# Side-chain swaps in a nanobody against a NO VEIN domain protein

The target was the Protein NO VEIN C-terminal domain-containing protein from Betaproteobacteria bacterium TMED156.

Target sequence: MARNETKLWRKFKEKTPNIIWTRIENSASFGTPDLLGYNKNNTFFTVEMKVIKRYFKFSPHQKSFHIRHPKNSFILAETLAPCSVKLYEGSQILSLVSCTVVPEPLACDFNNISLYLDSL

Starting nanobody, numbered sequentially along the chain: QVQLQESGGGLVQAGGSLRLSCAASGSSTRRYAMGWYRQAPGKEREFVAGIFRNGVTVYADSVKGRFTISRDNDTVYLQMNSLKPEDTAVYYCAADRYGMFGNPDGMDYWGQGTQVTVSS

Predicted starting complex, target first:
Amino acid sequence: MARNETKLWRKFKEKTPNIIWTRIENSASFGTPDLLGYNKNNTFFTVEMKVIKRYFKFSPHQKSFHIRHPKNSFILAETLAPCSVKLYEGSQILSLVSCTVVPEPLACDFNNISLYLDSL
Amino acid sequence: QVQLQESGGGLVQAGGSLRLSCAASGSSTRRYAMGWYRQAPGKEREFVAGIFRNGVTVYADSVKGRFTISRDNDTVYLQMNSLKPEDTAVYYCAADRYGMFGNPDGMDYWGQGTQVTVSS
């Protein structure tokens, strides 16, 4: 996990008190998301974290993972203001890298992202 | 610019049901999170229920199990069952691109409101 993503993770964990998080350490599968989440509705989901200055960058393995898991996979992005923290569906990953049209997020701001994930 | 119009309010006995509708016009609202807020006399406006762009729903604790939000094209509904006198309020439809349900100051568009009165 990159240093900037470590800062994002610590704040995200703090702002999502109703989610049981497991950090997904290295495994035999490349491109596995950073986080496995489990909410009070007994729903599992994954979160890929990115800190973006200009363009989204994902490895081929990360793209493959999110294409193959179209439900309950999410991308949490920290970007420039306004709405500096955004949640996207993982299935938006190809649109995010295209740079032709900026996809709309599911939710913005940590409080609203927490509300969304709690409701899965 | 989106315009929102609530309907379906009225007077109902405690334990009864009402269904509120929010018709949206001006542009397609499929790109928006939509929600309901309410304001009783002398109180601040409070969140009731919301539906994110992808259909995920969220409810205030005070209405969980009694109220159901749903969307059909550009119309959002709030089915209110087992109504209590404390549900008496003006109900407002709201819309926002980013799903800012936890912050009413962040909602982009508001309806004019519809009165719901629950008698004991």

Every structure and outcome here was computed rather than measured, with changes in binding reflecting how a structure prediction model rated each variant's interface.

## Trial 1: phenylalanine 52 to methionine

Following the swap of phenylalanine 52 to methionine, the target was predicted to be bound far worse than by the template, our best design so far and at this point the starting nanobody. In the binder's CDR2 loop, Phe52 had rested against the target's Tyr116. The variant could not be placed reliably, so we could only infer that a flexible chain was a poor substitute for the aromatic ring.

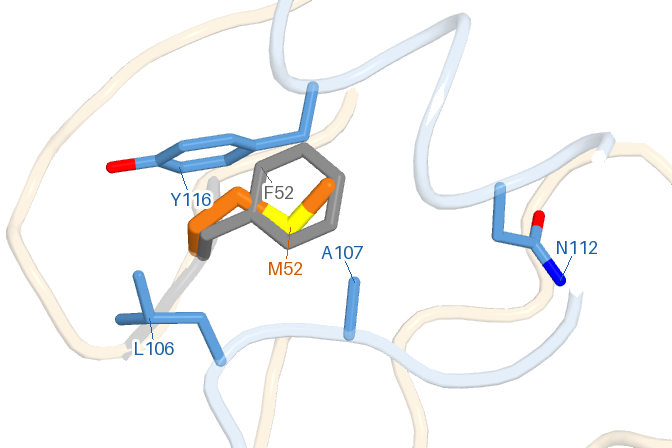
Phenylalanine 52 (gray) to methionine (orange), laid onto the earlier design's pose, with target Leu106, Ala107, Asn112 and Tyr116 in blue. Each close-up shows one of several predicted models, with close polar atoms joined by dashes; a bond that most other predictions lack is treated as absent in the text.

## Trial 2: asparagine 54 to methionine

The asparagine 54 to methionine variant was a far weaker predicted binder than the template. Asn54, also in CDR2, had touched the target's Leu106 and Tyr116 and hydrogen-bonded to that tyrosine. No dependable structure emerged, but losing the polar group plausibly mattered.

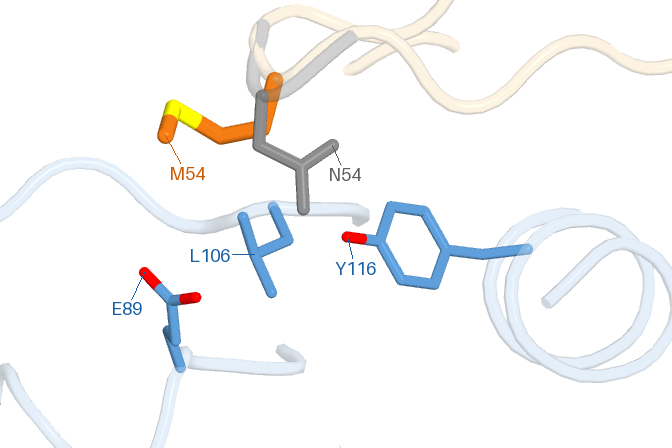
Asparagine 54 to methionine, with target Glu89, Leu106 and Tyr116.

## Trial 3: arginine 53 to isoleucine

Against the target, the arginine 53 to isoleucine variant performed worse than the template in the prediction. Arg53 had lain against the target's Glu104 and hydrogen-bonded to the backbone of Glu104 and Pro105. The new placement was uncertain, though a hydrocarbon side chain's inability to make such bonds offered a likely reason.

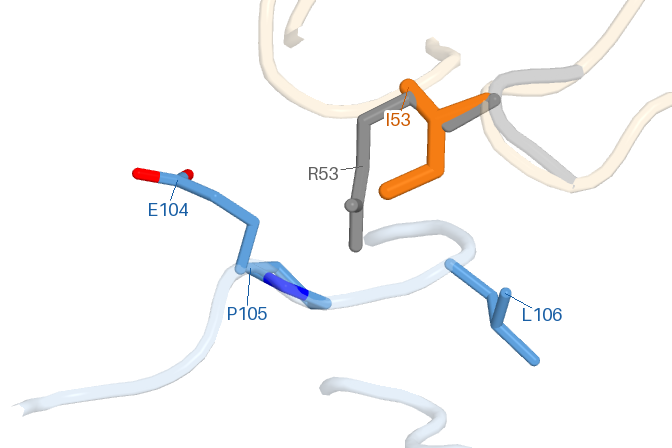
Arginine 53 to isoleucine, with target Glu104, Pro105 and Leu106.

## Trial 4: asparagine 54 to aspartate

Engineered into the template, the asparagine 54 to aspartate swap tightened predicted binding, and it was carried forward. Aspartate kept the contacts with the target's Leu106 and Tyr116, including the hydrogen bond. A carboxylate may have accepted that bond more strongly, enough to offset sitting near the like charge of the target's Glu89.

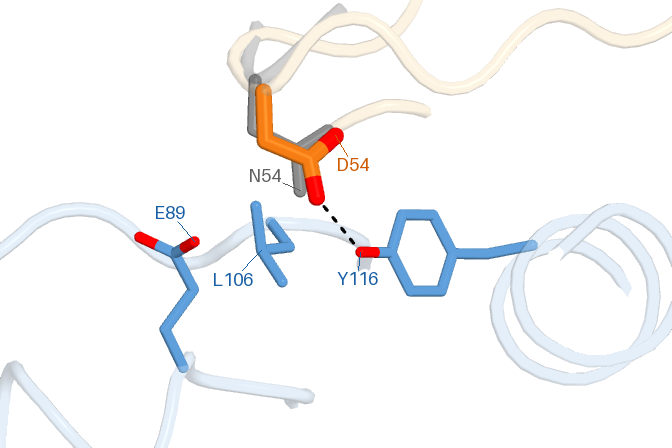
Asparagine 54 to aspartate, with target Glu89, Leu106 and Tyr116.

## Trial 5: threonine 57 to glutamate

Under the threonine 57 to glutamate swap, the modelled interaction was essentially unaffected, so the template stood. Either side chain only grazed the target's Ser119, suggesting a peripheral position in CDR2. A new contact between binder Phe52 and target Ala107 brought no evident benefit.

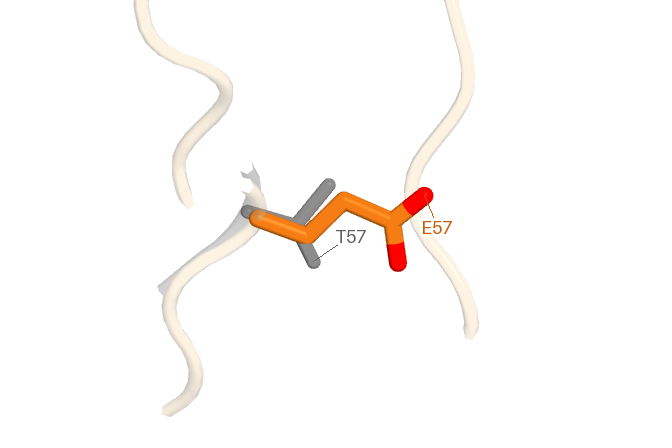
Threonine 57 to glutamate, with no target residue close enough to draw.

## Trial 6: glycine 99 to leucine

Following the swap of glycine 99 to leucine, predicted binding was far worse than the template's. Gly99, in the binder's CDR3 loop, had made a backbone hydrogen bond to the target's Asn112. The variant found no convincing placement, perhaps because the loop needed glycine's small size or flexibility.

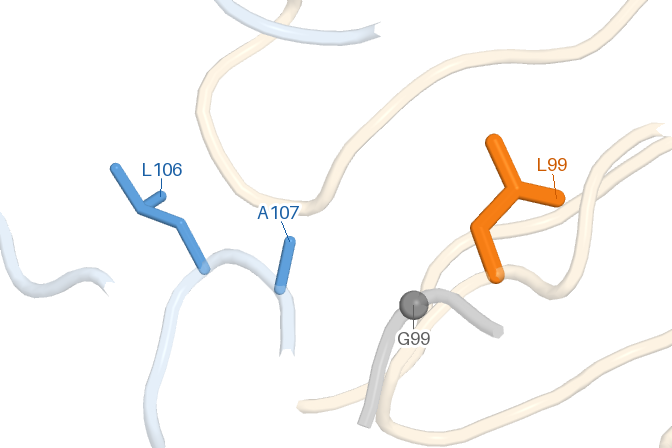
Glycine 99 to leucine, with target Leu106 and Ala107.

## Trial 7: glycine 102 to leucine

The glycine 102 to leucine variant was a far stronger predicted binder, and it became the template. Gly102, further along CDR3, had offered only a backbone hydrogen bond to the target's Asn112. Leucine kept that bond and settled against the target's helical residues Asn111 and Leu115, while binder Asn103 gained a hydrogen bond to Asn112. The added side chain probably covered nonpolar surface and steadied the loop.

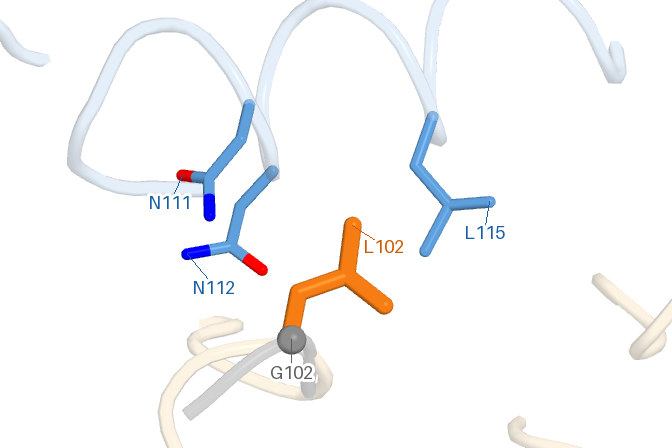
Glycine 102 to leucine, with target Asn111, Asn112 and Leu115.

## Trial 8: threonine 57 to arginine and glycine 99 to leucine

Against the target, the variant combining threonine 57 to arginine with glycine 99 to leucine was predicted to perform far worse than the template. Position 57 still only brushed the target's Ser119. Where glycine had made glancing contacts, Leu99 pressed on target Leu106 and Ala107 and bonded through its backbone to Asn112. However, binder Tyr98 lost its backbone hydrogen bond with target Cys108, and binder Asn103 lost its bond to Asn112. Trial 6 made leucine the likelier culprit, though the arginine was never tested alone.

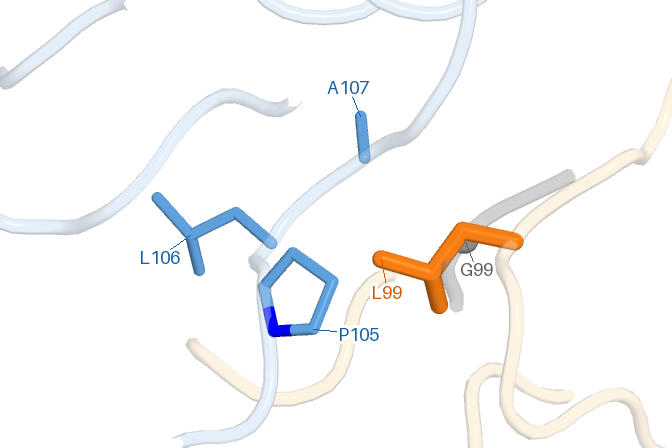
Glycine 99 to leucine, with target Pro105, Leu106 and Ala107.

## Trial 9: tyrosine 98 to tryptophan and methionine 100 to lysine

Engineered in together, tyrosine 98 to tryptophan and methionine 100 to lysine tightened computed binding, and both joined the template. Trp98 kept tyrosine's contacts with the target's Pro105 and Cys108, including the backbone bond, and its larger ring also reached Pro82. Lys100 leaned on Cys108 as methionine had. The extra reach may have helped, but the credit belonged to the pair.

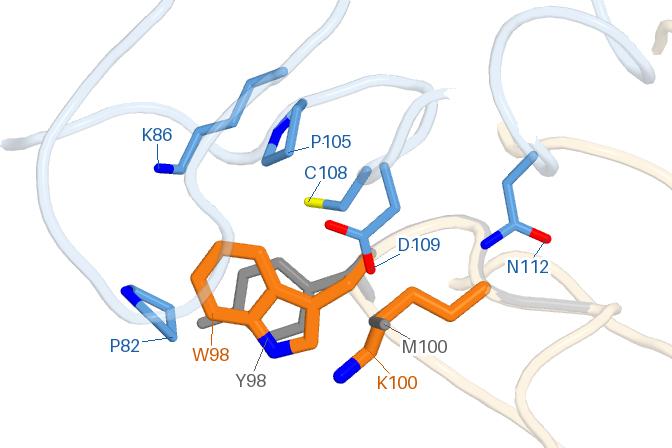
Tyrosine 98 to tryptophan and methionine 100 to lysine, with target Pro82, Pro105, Cys108 and Asp109.

## Trial 10: glycine 99 to proline

Under the glycine 99 to proline swap, the predicted interaction was disfavoured relative to the template. Proline turned glycine's light touch on the target's Leu106 and Ala107 into closer packing and formed a backbone bond with Cys108, while binder Trp98 lost its own. Binder Arg53 gained a salt bridge to target Glu89, a hydrogen bond to Gln92 and contact with Leu106. Those gains apparently failed to repay the disturbance to CDR3.

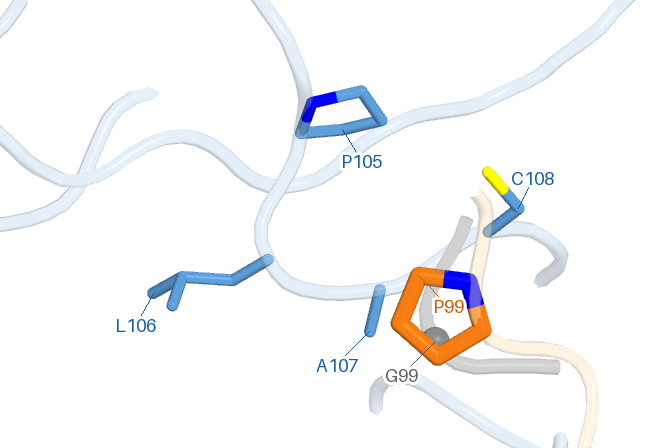
Glycine 99 to proline, with target Pro105, Leu106, Ala107 and Cys108.

## Trial 11: phenylalanine 101 to leucine

Following the swap of phenylalanine 101 to leucine, the target was expected to be bound about as well as by the template, which stayed unchanged. The backbone bond to the target's Asn112 survived, while the ring's contact with Leu115 disappeared and so seemed dispensable.

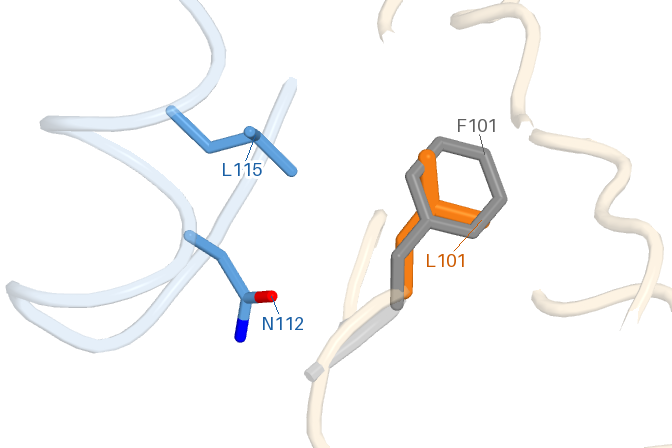
Phenylalanine 101 to leucine, with target Asn112 and Leu115.

## Trial 12: tryptophan 98 to arginine

The tryptophan 98 to arginine variant was much like the template in predicted binding and was not kept. Arginine lost the target's Pro82 but held Pro105 and Cys108, backbone bond included. Elsewhere, binder Arg97 lost its salt bridge to target Glu104, while binder Arg53 gained one to Glu89 and touched Leu106, possibly in compensation.

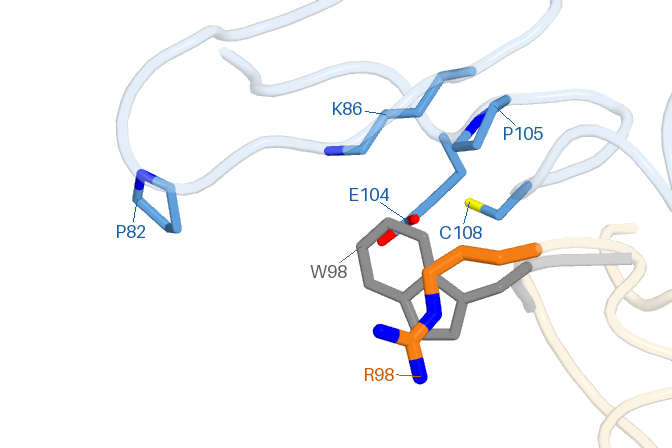
Tryptophan 98 to arginine, with target Pro82, Glu104, Pro105 and Cys108.

## Trial 13: arginine 53 to asparagine and tryptophan 98 to histidine

Against the target, the variant pairing arginine 53 to asparagine with tryptophan 98 to histidine was computed to perform on par with the template, and neither swap was kept. Asn53 still hydrogen-bonded to the target's Pro105 backbone but let go of Glu104. His98 retained all of tryptophan's contacts except target Pro82. The surviving contacts seemed sufficient.

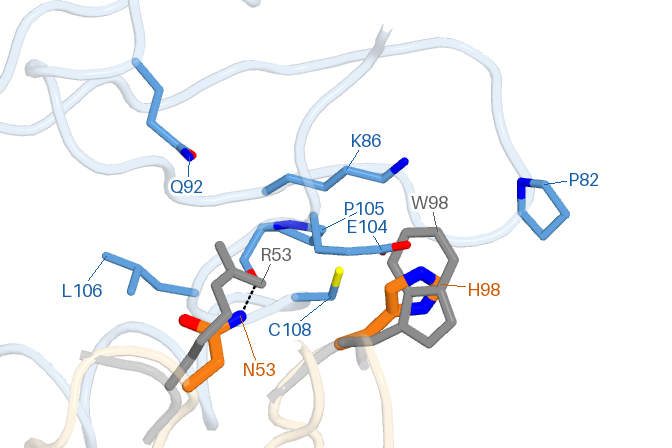
Arginine 53 to asparagine and tryptophan 98 to histidine, with target Pro82, Glu104, Pro105 and Cys108.

## Trial 14: leucine 102 to serine

Introduced into the template, the leucine 102 to serine swap greatly loosened predicted binding. Serine kept the backbone bond to the target's Asn112 and added a side-chain bond, but the packing against Asn111 and Leu115 vanished, as did binder Asn103's bond to Asn112. A small polar group apparently could not replace leucine's nonpolar bulk.

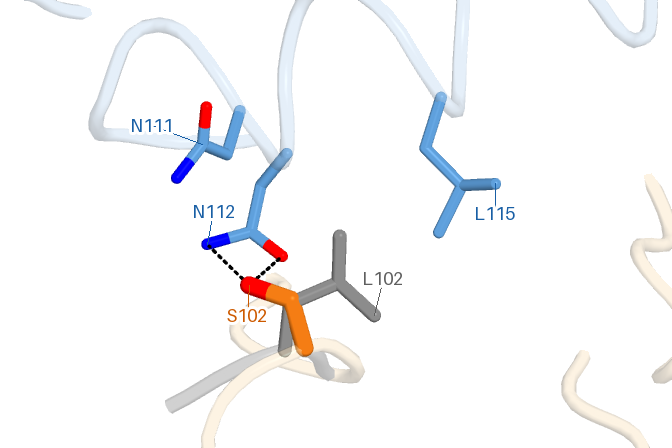
Leucine 102 to serine, with target Asn111, Asn112 and Leu115.

## Trial 15: phenylalanine 101 to tyrosine and leucine 102 to valine

Under the swaps of phenylalanine 101 to tyrosine and leucine 102 to valine, the modelled interaction was strongly disfavoured relative to the template. Tyr101 kept phenylalanine's contacts, whereas the shorter Val102 touched the target's Asn111 and Asn112 but no longer Leu115. Binder Asn103 lost its bond to Asn112, although binder Trp98 gained contact with target Cys83. Valine's limited reach was a plausible cause, but the swaps were not separated.

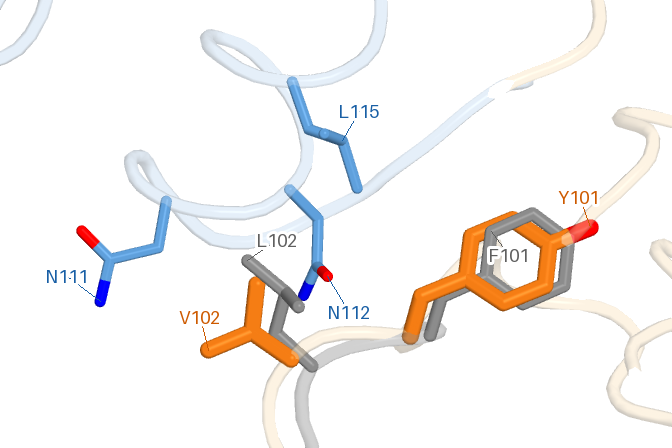
Phenylalanine 101 to tyrosine and leucine 102 to valine, with target Asn111, Asn112 and Leu115.

## Trial 16: arginine 31 to lysine

Following the swap of arginine 31 to lysine, predicted binding roughly matched the template's, and arginine stayed. This CDR1 residue had only skimmed the target's Glu104, and lysine made no lasting contact, so there was probably little to lose.

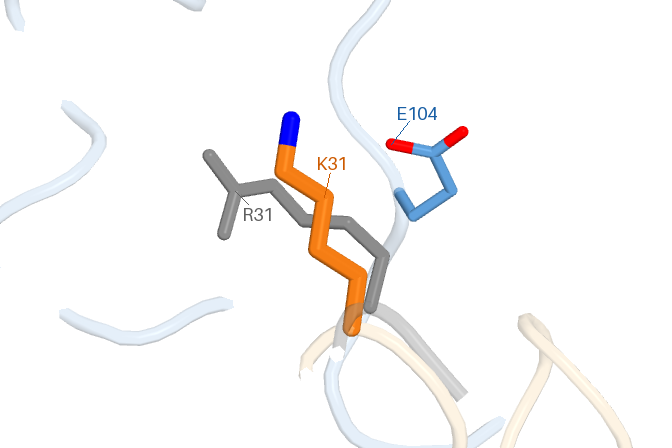
Arginine 31 to lysine, with target Glu104.

## Trial 17: phenylalanine 101 to tryptophan

The phenylalanine 101 to tryptophan variant was a far weaker predicted binder than the template. It kept the backbone bond to the target's Asn112 and lost contact with Leu115, but leucine had done the same harmlessly. This time binder Asn103 also lost its bond to Asn112, suggesting that the bulkier ring disturbed the loop.

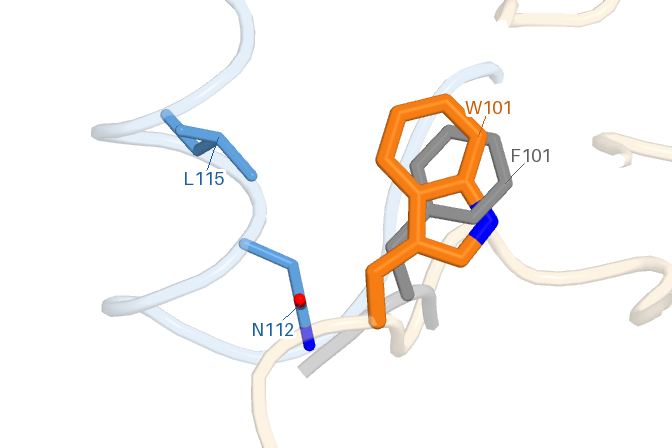
Phenylalanine 101 to tryptophan, with target Asn112 and Leu115.

## Trial 18: arginine 53 to lysine

Against the target, the arginine 53 to lysine variant was predicted to perform on par with the template and was not adopted. Lysine no longer lay against the target's Glu104, but it preserved the hydrogen bonds to the backbone of Glu104 and Pro105, which seemed to matter more.

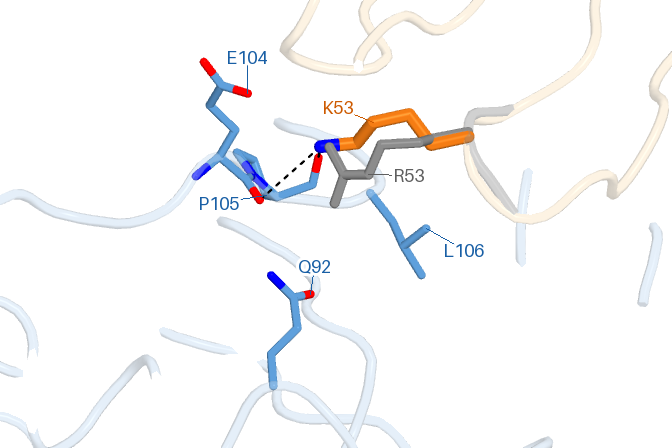
Arginine 53 to lysine, with target Gln92, Glu104, Pro105 and Leu106.

## Trial 19: valine 58 to threonine

Engineered into the template, the valine 58 to threonine swap roughly preserved predicted binding and was not carried forward. Similar in shape to valine, threonine kept this CDR2 contact with the target's Leu115. Its added hydrogen bond to target Ser119 may merely have replaced bonds to water.

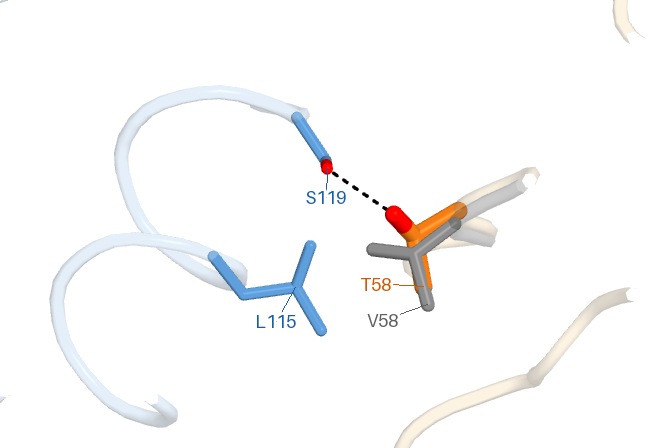
Valine 58 to threonine, with target Leu115 and Ser119.

## The resulting design and the target's preferences

The best design was the template from trial 9, carrying asparagine 54 to aspartate, tyrosine 98 to tryptophan, methionine 100 to lysine and glycine 102 to leucine. Its interface was modelled with confidence, and it was predicted to bind far better than the starting nanobody.

Final sequence: QVQLQESGGGLVQAGGSLRLSCAASGSSTRRYAMGWYRQAPGKEREFVAGIFRDGVTVYADSVKGRFTISRDNDTVYLQMNSLKPEDTAVYYCAADRWGKFLNPDGMDYWGQGTQVTVSS

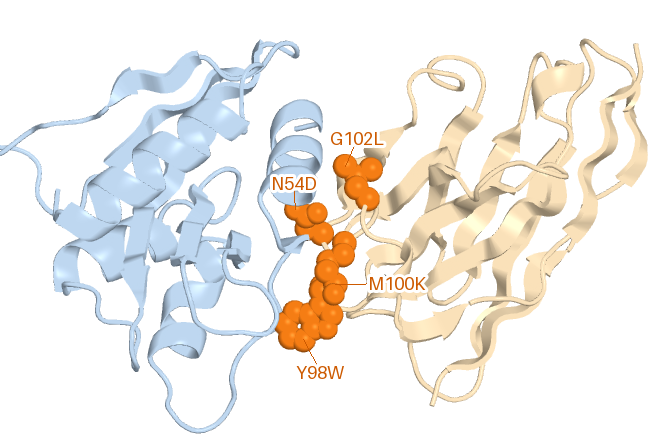
The final complex, with the target in pale blue, the binder in pale orange and the changed side chains as orange spheres.

So what did this target want? The predictions favoured an interface carried by CDR2 and CDR3. In CDR2, that meant the aromatic Phe52 and a short hydrogen-bond acceptor at 54, preferably aspartate, against the target's Tyr116, with binder Val56 and Val58 lying along the same helical surface. Binder position 53 suited a hydrogen-bond donor facing the target's Pro105 backbone. Methionine at 52 or 54 and isoleucine at 53 were swaps to avoid.

In CDR3, the predictions favoured leucine at 102, reaching the target's Asn111 and Leu115, and glycine over leucine or proline at 99. Binder position 98 accepted tryptophan, arginine or, in a paired swap, histidine, each keeping the backbone bond to target Cys108, while lysine at 100 was favoured only as part of a pair. Position 101 took phenylalanine or leucine. The remaining things to avoid were tryptophan at 101, serine at 102 and, more generally, swaps that broke the hydrogen bond from binder Asn103 to target Asn112, since every variant that lost it was predicted to bind far worse.